User: How does this nanobody sit on its target, a HEAT repeat domain-containing protein from Chloroflexota?

Target: MTNRRLVEYHIERLKNKNPEVRKKSIEELRLLNDPAALPALEQVFRTDPEEEVRVAAQAAGREIYFNNRSKP

Starting design: QVQLVESGGGLVQAGGTLKLSCAASGSTSNIAAMAWYRQAPGKQRELVASIDMFDGIKYADSVKGRFTISKDNAENTLYLRMNSLKPEDTAVYYCKADVWLSGGEYDYWGQGTQVTVSS

Structure prediction before any mutation:
Amino acid sequence: MTNRRLVEYHIERLKNKNPEVRKKSIEELRLLNDPAALPALEQVFRTDPEEEVRVAAQAAGREIYFNNRSKP
Amino acid sequence: QVQLVESGGGLVQAGGTLKLSCAASGSTSNIAAMAWYRQAPGKQRELVASIDMFDGIKYADSVKGRFTISKDNAENTLYLRMNSLKPEDTAVYYCKADVWLSGGEYDYWGQGTQVTVSS
Repeated sequence: MTNRRLVEYHIERLKNKNPEVRKKSIEELRLLNDPAALPALEQVFRTDPEEEVRVAAQAAGREIYFNNRSKP
Repeated sequence: QVQLVESGGGLVQAGGTLKLSCAASGSTSNIAAMAWYRQAPGKQRELVASIDMFDGIKYADSVKGRFTISKDNAENTLYLRMNSLKPEDTAVYYCKADVWLSGGEYDYWGQGTQVTVSS
């Protein structure tokens, strides 16, 4: 499975009804460190019903953003 | 493309307050961060404050506690509330947007708005 396909897999799982599944996929997206995940993580940060999920999405999103913003 | 238009500058007495606005238009869904910069005559342009897509905020040390950056995502408008203004805050203030597209990262700048603080 390519890294991009794995990113897409975890993006889709951000819609899972179980907040523990959503949090796990947020962590996997953080580790994958692909900026393609940023729009989905922003949406979770702004709209997820669970505070723990919103906080996780924000933290992961900021890490991915800063890791990728200054690369030549 | 993103277009940025600043407003709200002017002449104010030391100790006063101004609120700057920056209206963003065009392809605004790809804005990853927005910022205020300023440039005084004879000086380099410097970061004043920034806010990213996850609401992370940074301030220059010289403005901490006096300035507040905020963004209205529904209106695509960036604000800078400037309290306790000093003559040293006199500058042209510029809005910047950091836009991420499939072809790369792009910076867009507004035309600037003059802030003059009299002693």

Advisor: It rests on a mostly helical surface. In CDR2, Phe54 nestles among target Leu38, Leu41, Glu42, Phe45, Gln58, Gly61 and Arg62, while Asp52 and Asp55 form salt bridges with target Arg62 and Arg46. CDR1's Ala32 touches target Tyr65, and CDR3's Trp100 covers a patch formed by target Pro35, Leu38, Tyr65, Asn68 and Arg69.

Numbering is sequential along each chain. All structures and binding changes here are computed, not measured. Each design is compared with the reference, the best so far.

User: What do Met53 to Leu and Gly56 to Asn do?

Advisor: Predicted binding is greatly reduced. Leu53 keeps the backbone hydrogen bond to target Arg46 but loses Leu38, while Asn56 leans more on Arg62. These modest changes don't explain the drop.

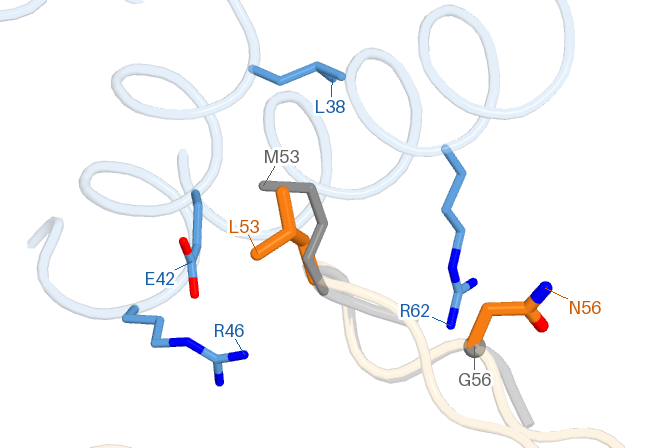
Met53 to Leu and Gly56 to Asn near target Leu38, Glu42, Arg46 and Arg62, with old side chains gray, new ones orange and target residues blue. In every panel, a dashed line is a polar contact in that particular model; the text goes by what most predictions agree on, which may be fewer bonds.

User: And Phe54 to Lys, Asp55 to Ser and Gly56 to Ala?

Advisor: They sharply reduce predicted binding, and no reliable pose emerges. A charged lysine probably suits the ring's largely nonpolar site poorly, though the other mutations may contribute.

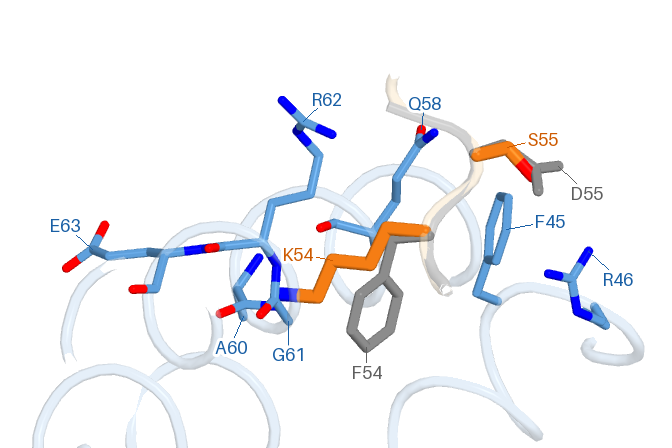
Phe54 to Lys and Asp55 to Ser, overlaid on the reference pose near target Phe45, Arg46 and Arg62.

User: What about Asp55 to Asn with Lys58 to Thr?

Advisor: Predicted binding is essentially unchanged, so the reference stays. Asn55 still touches target Phe45 and trades the Arg46 salt bridge for a hydrogen bond, suggesting the charge is dispensable. Binder position 58 has no lasting contact either way.

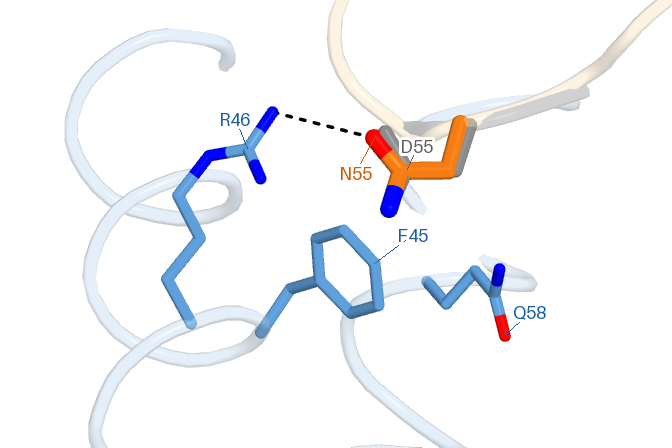
Asp55 to Asn beside target Phe45, Arg46 and Gln58.

User: Suppose Asp52 and Asp55 both go to Gly?

Advisor: Predicted binding is much reduced, with no dependable pose. Both target arginines lose their partners, and the glycines may also loosen CDR2.

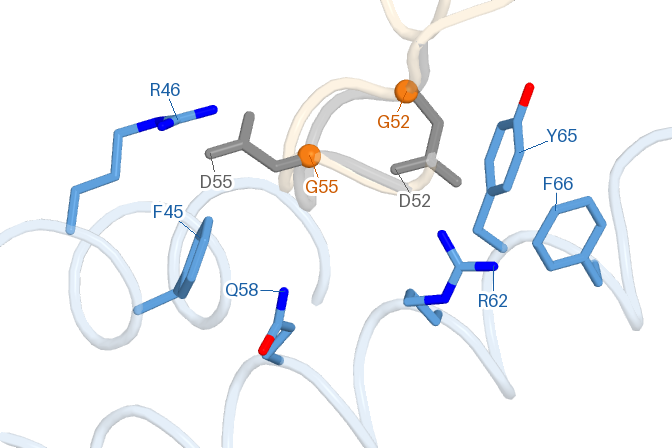
Asp52 and Asp55 to Gly, overlaid on the reference pose near target Arg46 and Arg62.

User: Met53 to Phe, Phe54 to Trp and Trp100 to Tyr?

Advisor: The reduction in predicted binding is large, and the pose is uncertain. Two bulkier neighbors may crowd CDR2, but no single mutation can be blamed.

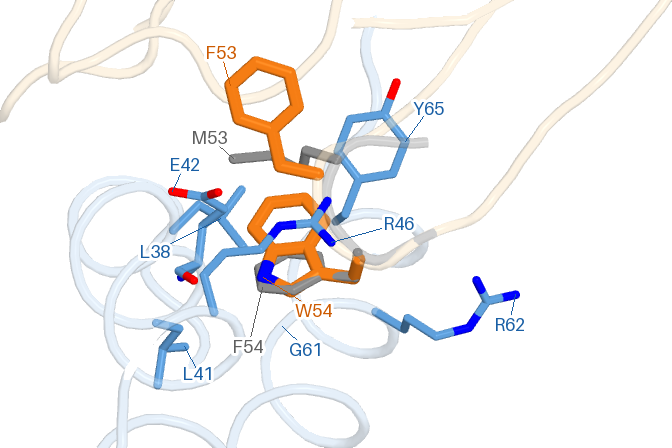
Met53 to Phe and Phe54 to Trp near target Leu38, Glu42 and Arg62.

User: And Met53 to Phe and Phe54 to Trp with Gly56 to Ser?

Advisor: Again predicted binding is strongly reduced, without a reliable pose. Trp100 is intact here, which casts suspicion on CDR2.

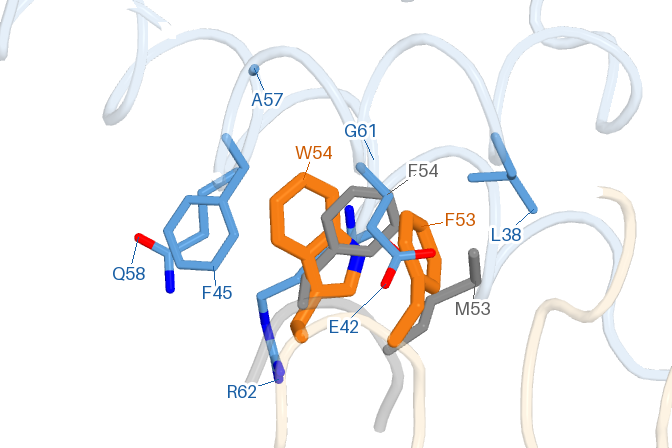
Met53 to Phe and Phe54 to Trp near target Glu42, Phe45 and Gln58.

User: How about just Phe54 to Trp and Trp100 to Tyr?

Advisor: Predicted binding is reduced. Trp54 keeps the old contacts and adds target Tyr65, but Tyr100 leaves its patch, only grazing Pro35. That exposure may be the cost. Phe53, absent here, probably deepened the earlier drops.

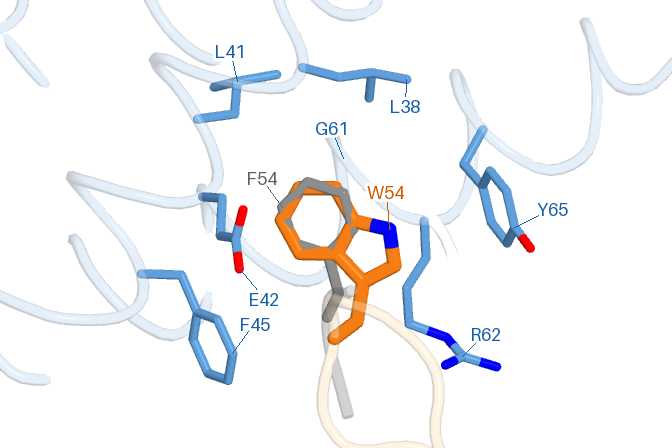
Phe54 to Trp among target Leu38, Phe45, Arg62 and Tyr65.

User: What happens with Ala32 to Trp and Asp98 to Leu?

Advisor: Predicted binding is improved, and this becomes the reference. Trp32 spreads over the whole patch, largely displacing Trp100. Asp98 only brushed target Tyr65, whereas Leu98 lies against Arg69, which also gains a salt bridge from binder Glu105. Either mutation could be responsible.

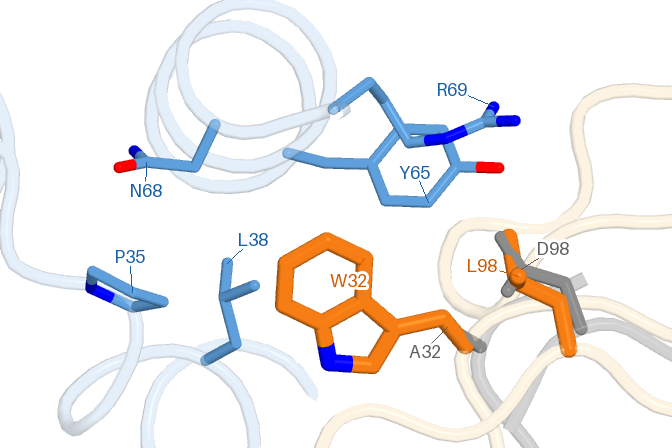
Ala32 to Trp and Asp98 to Leu by target Pro35, Tyr65 and Arg69.

User: From there, Trp32 to Tyr and Asp55 to Lys?

Advisor: That pair greatly reduces predicted binding. Tyr32 reaches only target Leu38 and Tyr65. Lys55 loses the salt bridge and brings positive charge toward target Arg46, a likely repulsion, and binder Met53 loses its backbone hydrogen bond to that arginine.

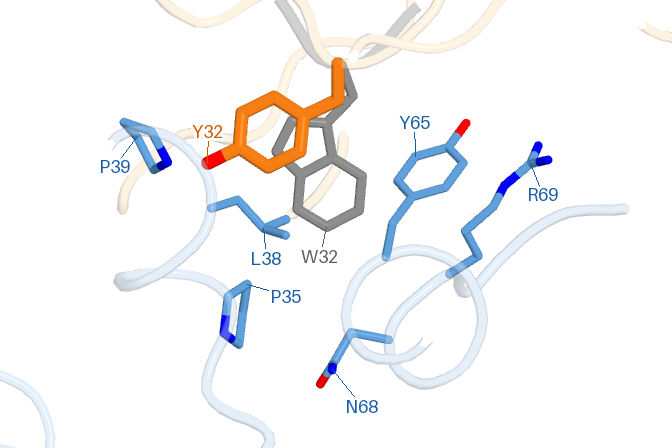
Trp32 to Tyr beside target Pro35, Leu38, Tyr65 and Arg69.

User: Met53 to Phe with Asp55 to Gly?

Advisor: Predicted binding is heavily reduced, and no trustworthy pose remains. Both positions engaged target Arg46, so added bulk and a missing side chain may each disturb that grip.

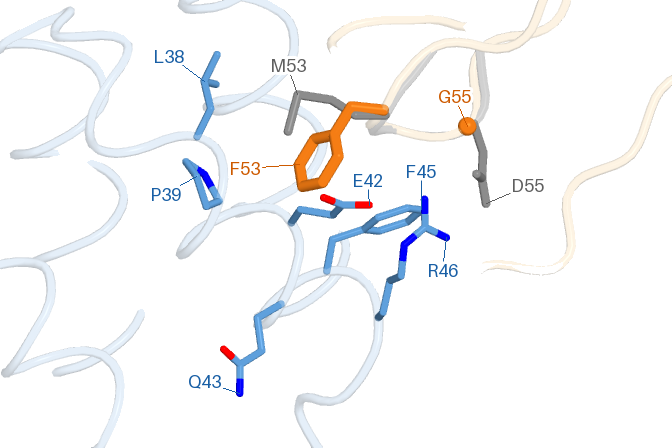
Met53 to Phe and Asp55 to Gly, overlaid on the reference pose near target Glu42, Phe45 and Arg46.

User: Trp32 to Phe with Phe54 to Trp?

Advisor: The result is greatly reduced predicted binding. Phe32 lets go of target Pro35, Asn68 and Arg69. Trp54 again adds Tyr65, but touching more residues need not mean fitting better.

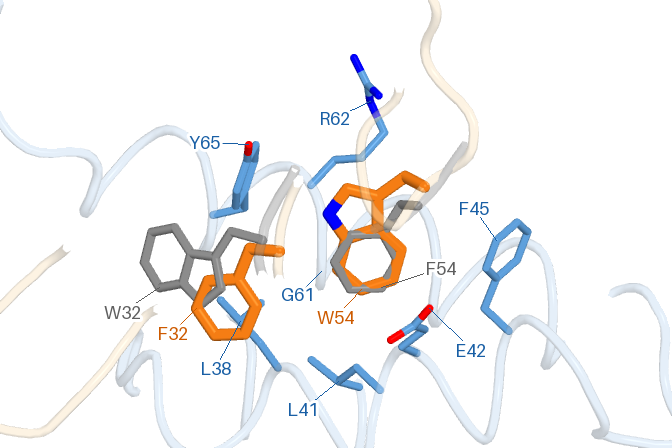
Trp32 to Phe and Phe54 to Trp near target Leu38, Phe45 and Tyr65.

User: What of Phe54 to Ile and Leu98 to Phe?

Advisor: Predicted binding is sharply reduced, with the pose unresolved. Branched isoleucine may not fill the space of a flat ring, and Phe98 could crowd target Arg69.

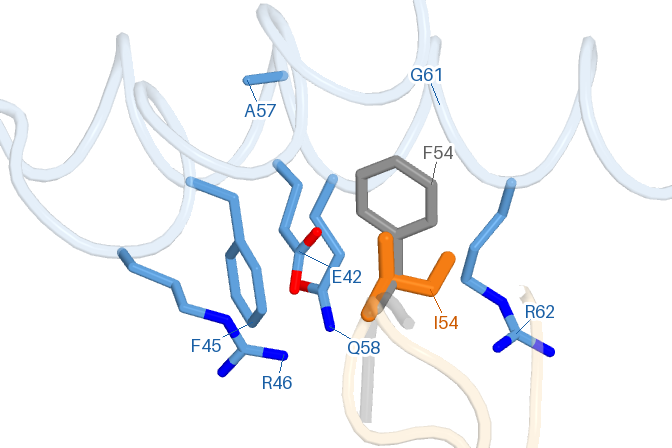
Phe54 to Ile, overlaid on the reference pose near target Phe45, Gln58 and Gly61.

User: Trp32 to Phe with Glu105 to Thr?

Advisor: Here predicted binding is reduced. Phe32 misses target Asn68 and Arg69. Thr105 gives up the Arg69 salt bridge and Ser70 hydrogen bonds, bonding instead to the target backbone at Arg69 and Lys71. Binder Lys58 also comes near Arg69, a possible repulsion.

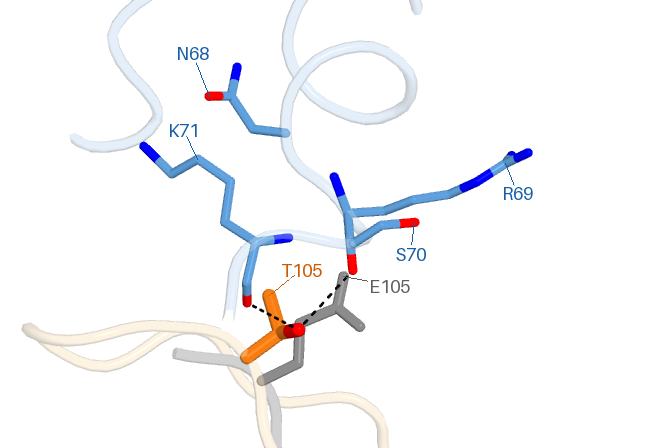
Glu105 to Thr beside target Arg69, Ser70 and Lys71.

User: And Trp32 back to Ala, with Trp100 to Phe?

Advisor: This improves predicted binding and becomes the reference. Phe100 covers the whole patch, where Trp100 had retained only target Pro35. Binder Ala32 and Ala33 touch target Tyr65, though Glu105 loses its salt bridge. The patch seems to have room for one ring, and alanine leaves that room to Phe100.

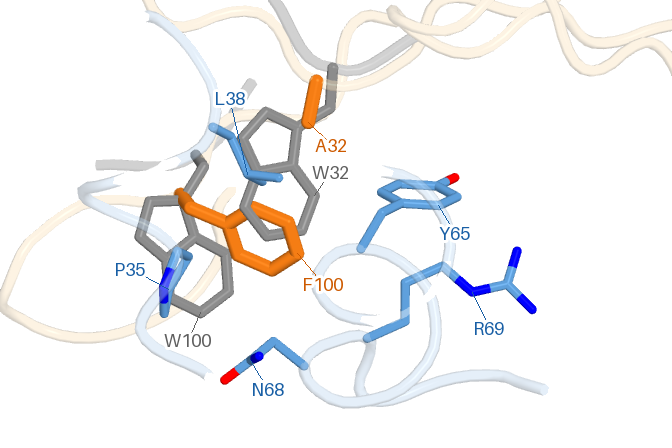
Trp32 to Ala and Trp100 to Phe at target Pro35, Leu38, Tyr65 and Arg69.

User: Ser29 to Leu, Asp52 to Glu and Asp55 to Lys?

Advisor: Predicted binding is far reduced, and the pose is unreliable. Ser29 only grazed target Pro39, so likelier causes are lysine near target Arg46 or a longer acid fitting poorly against Arg62.

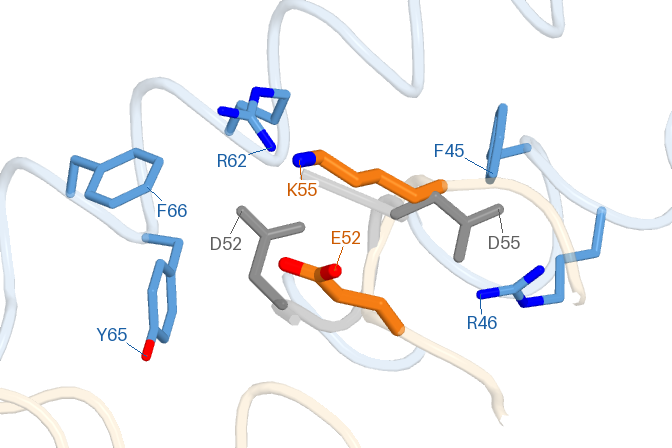
Asp52 to Glu and Asp55 to Lys near target Arg46, Arg62 and Tyr65.

User: Asp52 to Leu with Glu105 to Gln?

Advisor: A large reduction in predicted binding follows, and the nanobody shifts. Leucine cannot form the salt bridge to target Arg62, and Gln105 has no lasting contact. Binder Asn30 gains hydrogen bonds to target Tyr65 and Ser70, apparently without compensating.

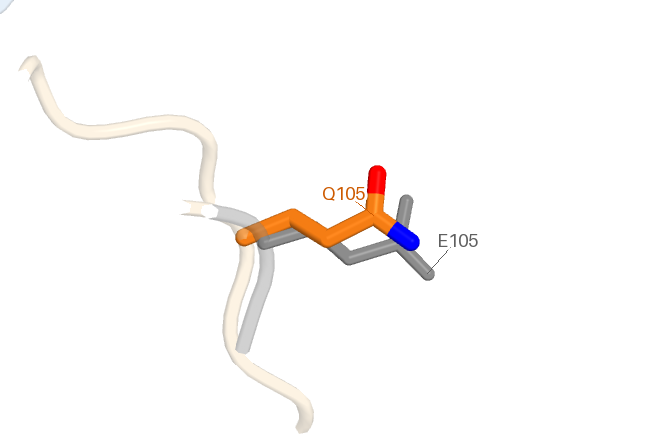
Glu105 to Gln, with the old binder overlaid on the new pose and no target residue close enough to draw.

User: Asn30 to Arg, Met53 to Ser and Gly104 to Arg?

Advisor: Predicted binding is improved, making this the reference. Ser53 keeps target Glu42 and the backbone hydrogen bond to Arg46 but loses Leu38, so that loss alone probably didn't cause the drop with Leu53. Arg30 only skims target Pro39, as asparagine did, and position 104 still has no lasting contact. The contacts don't explain the gain.

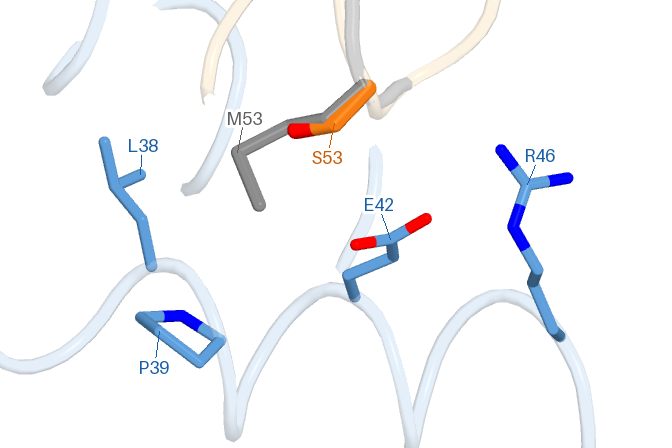
Met53 to Ser near target Leu38, Glu42 and Arg46.

User: Which design is best overall?

Advisor: This last one, with greatly improved predicted binding over the start and a confidently modelled interface. It carries Asn30 to Arg, Met53 to Ser, Asp98 to Leu, Trp100 to Phe and Gly104 to Arg.

Final design: QVQLVESGGGLVQAGGTLKLSCAASGSTSRIAAMAWYRQAPGKQRELVASIDSFDGIKYADSVKGRFTISKDNAENTLYLRMNSLKPEDTAVYYCKALVFLSGREYDYWGQGTQVTVSS

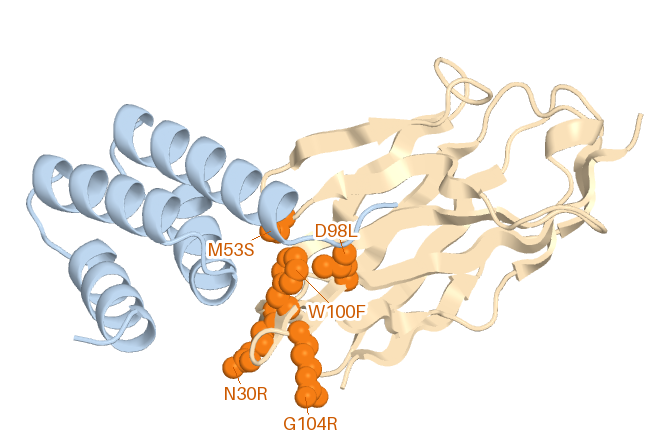
The final complex, with the target pale blue, the binder pale orange and side chains that differ from the start as orange spheres.

User: So what does this target want from a binder?

Advisor: The predictions favor two aromatic anchors: Phe54 between the target helices bearing Phe45 and Gly61, and Phe100 on the patch around target Tyr65, with small alanines at binder 32 and 33. Trp32 can cover that patch instead.

Around them, they favor Asp52 facing target Arg62, Asp or Asn at 55 facing Arg46, and Glu105 bonding to target Ser70. Binder position 53 holds Arg46 through its backbone, so serine suffices.

They disfavor designs that replace Phe54, Asp52 or Gly56, or that place Phe or Leu at 53 or Lys or Gly at 55. Every mutation came with others, so these preferences remain inferences.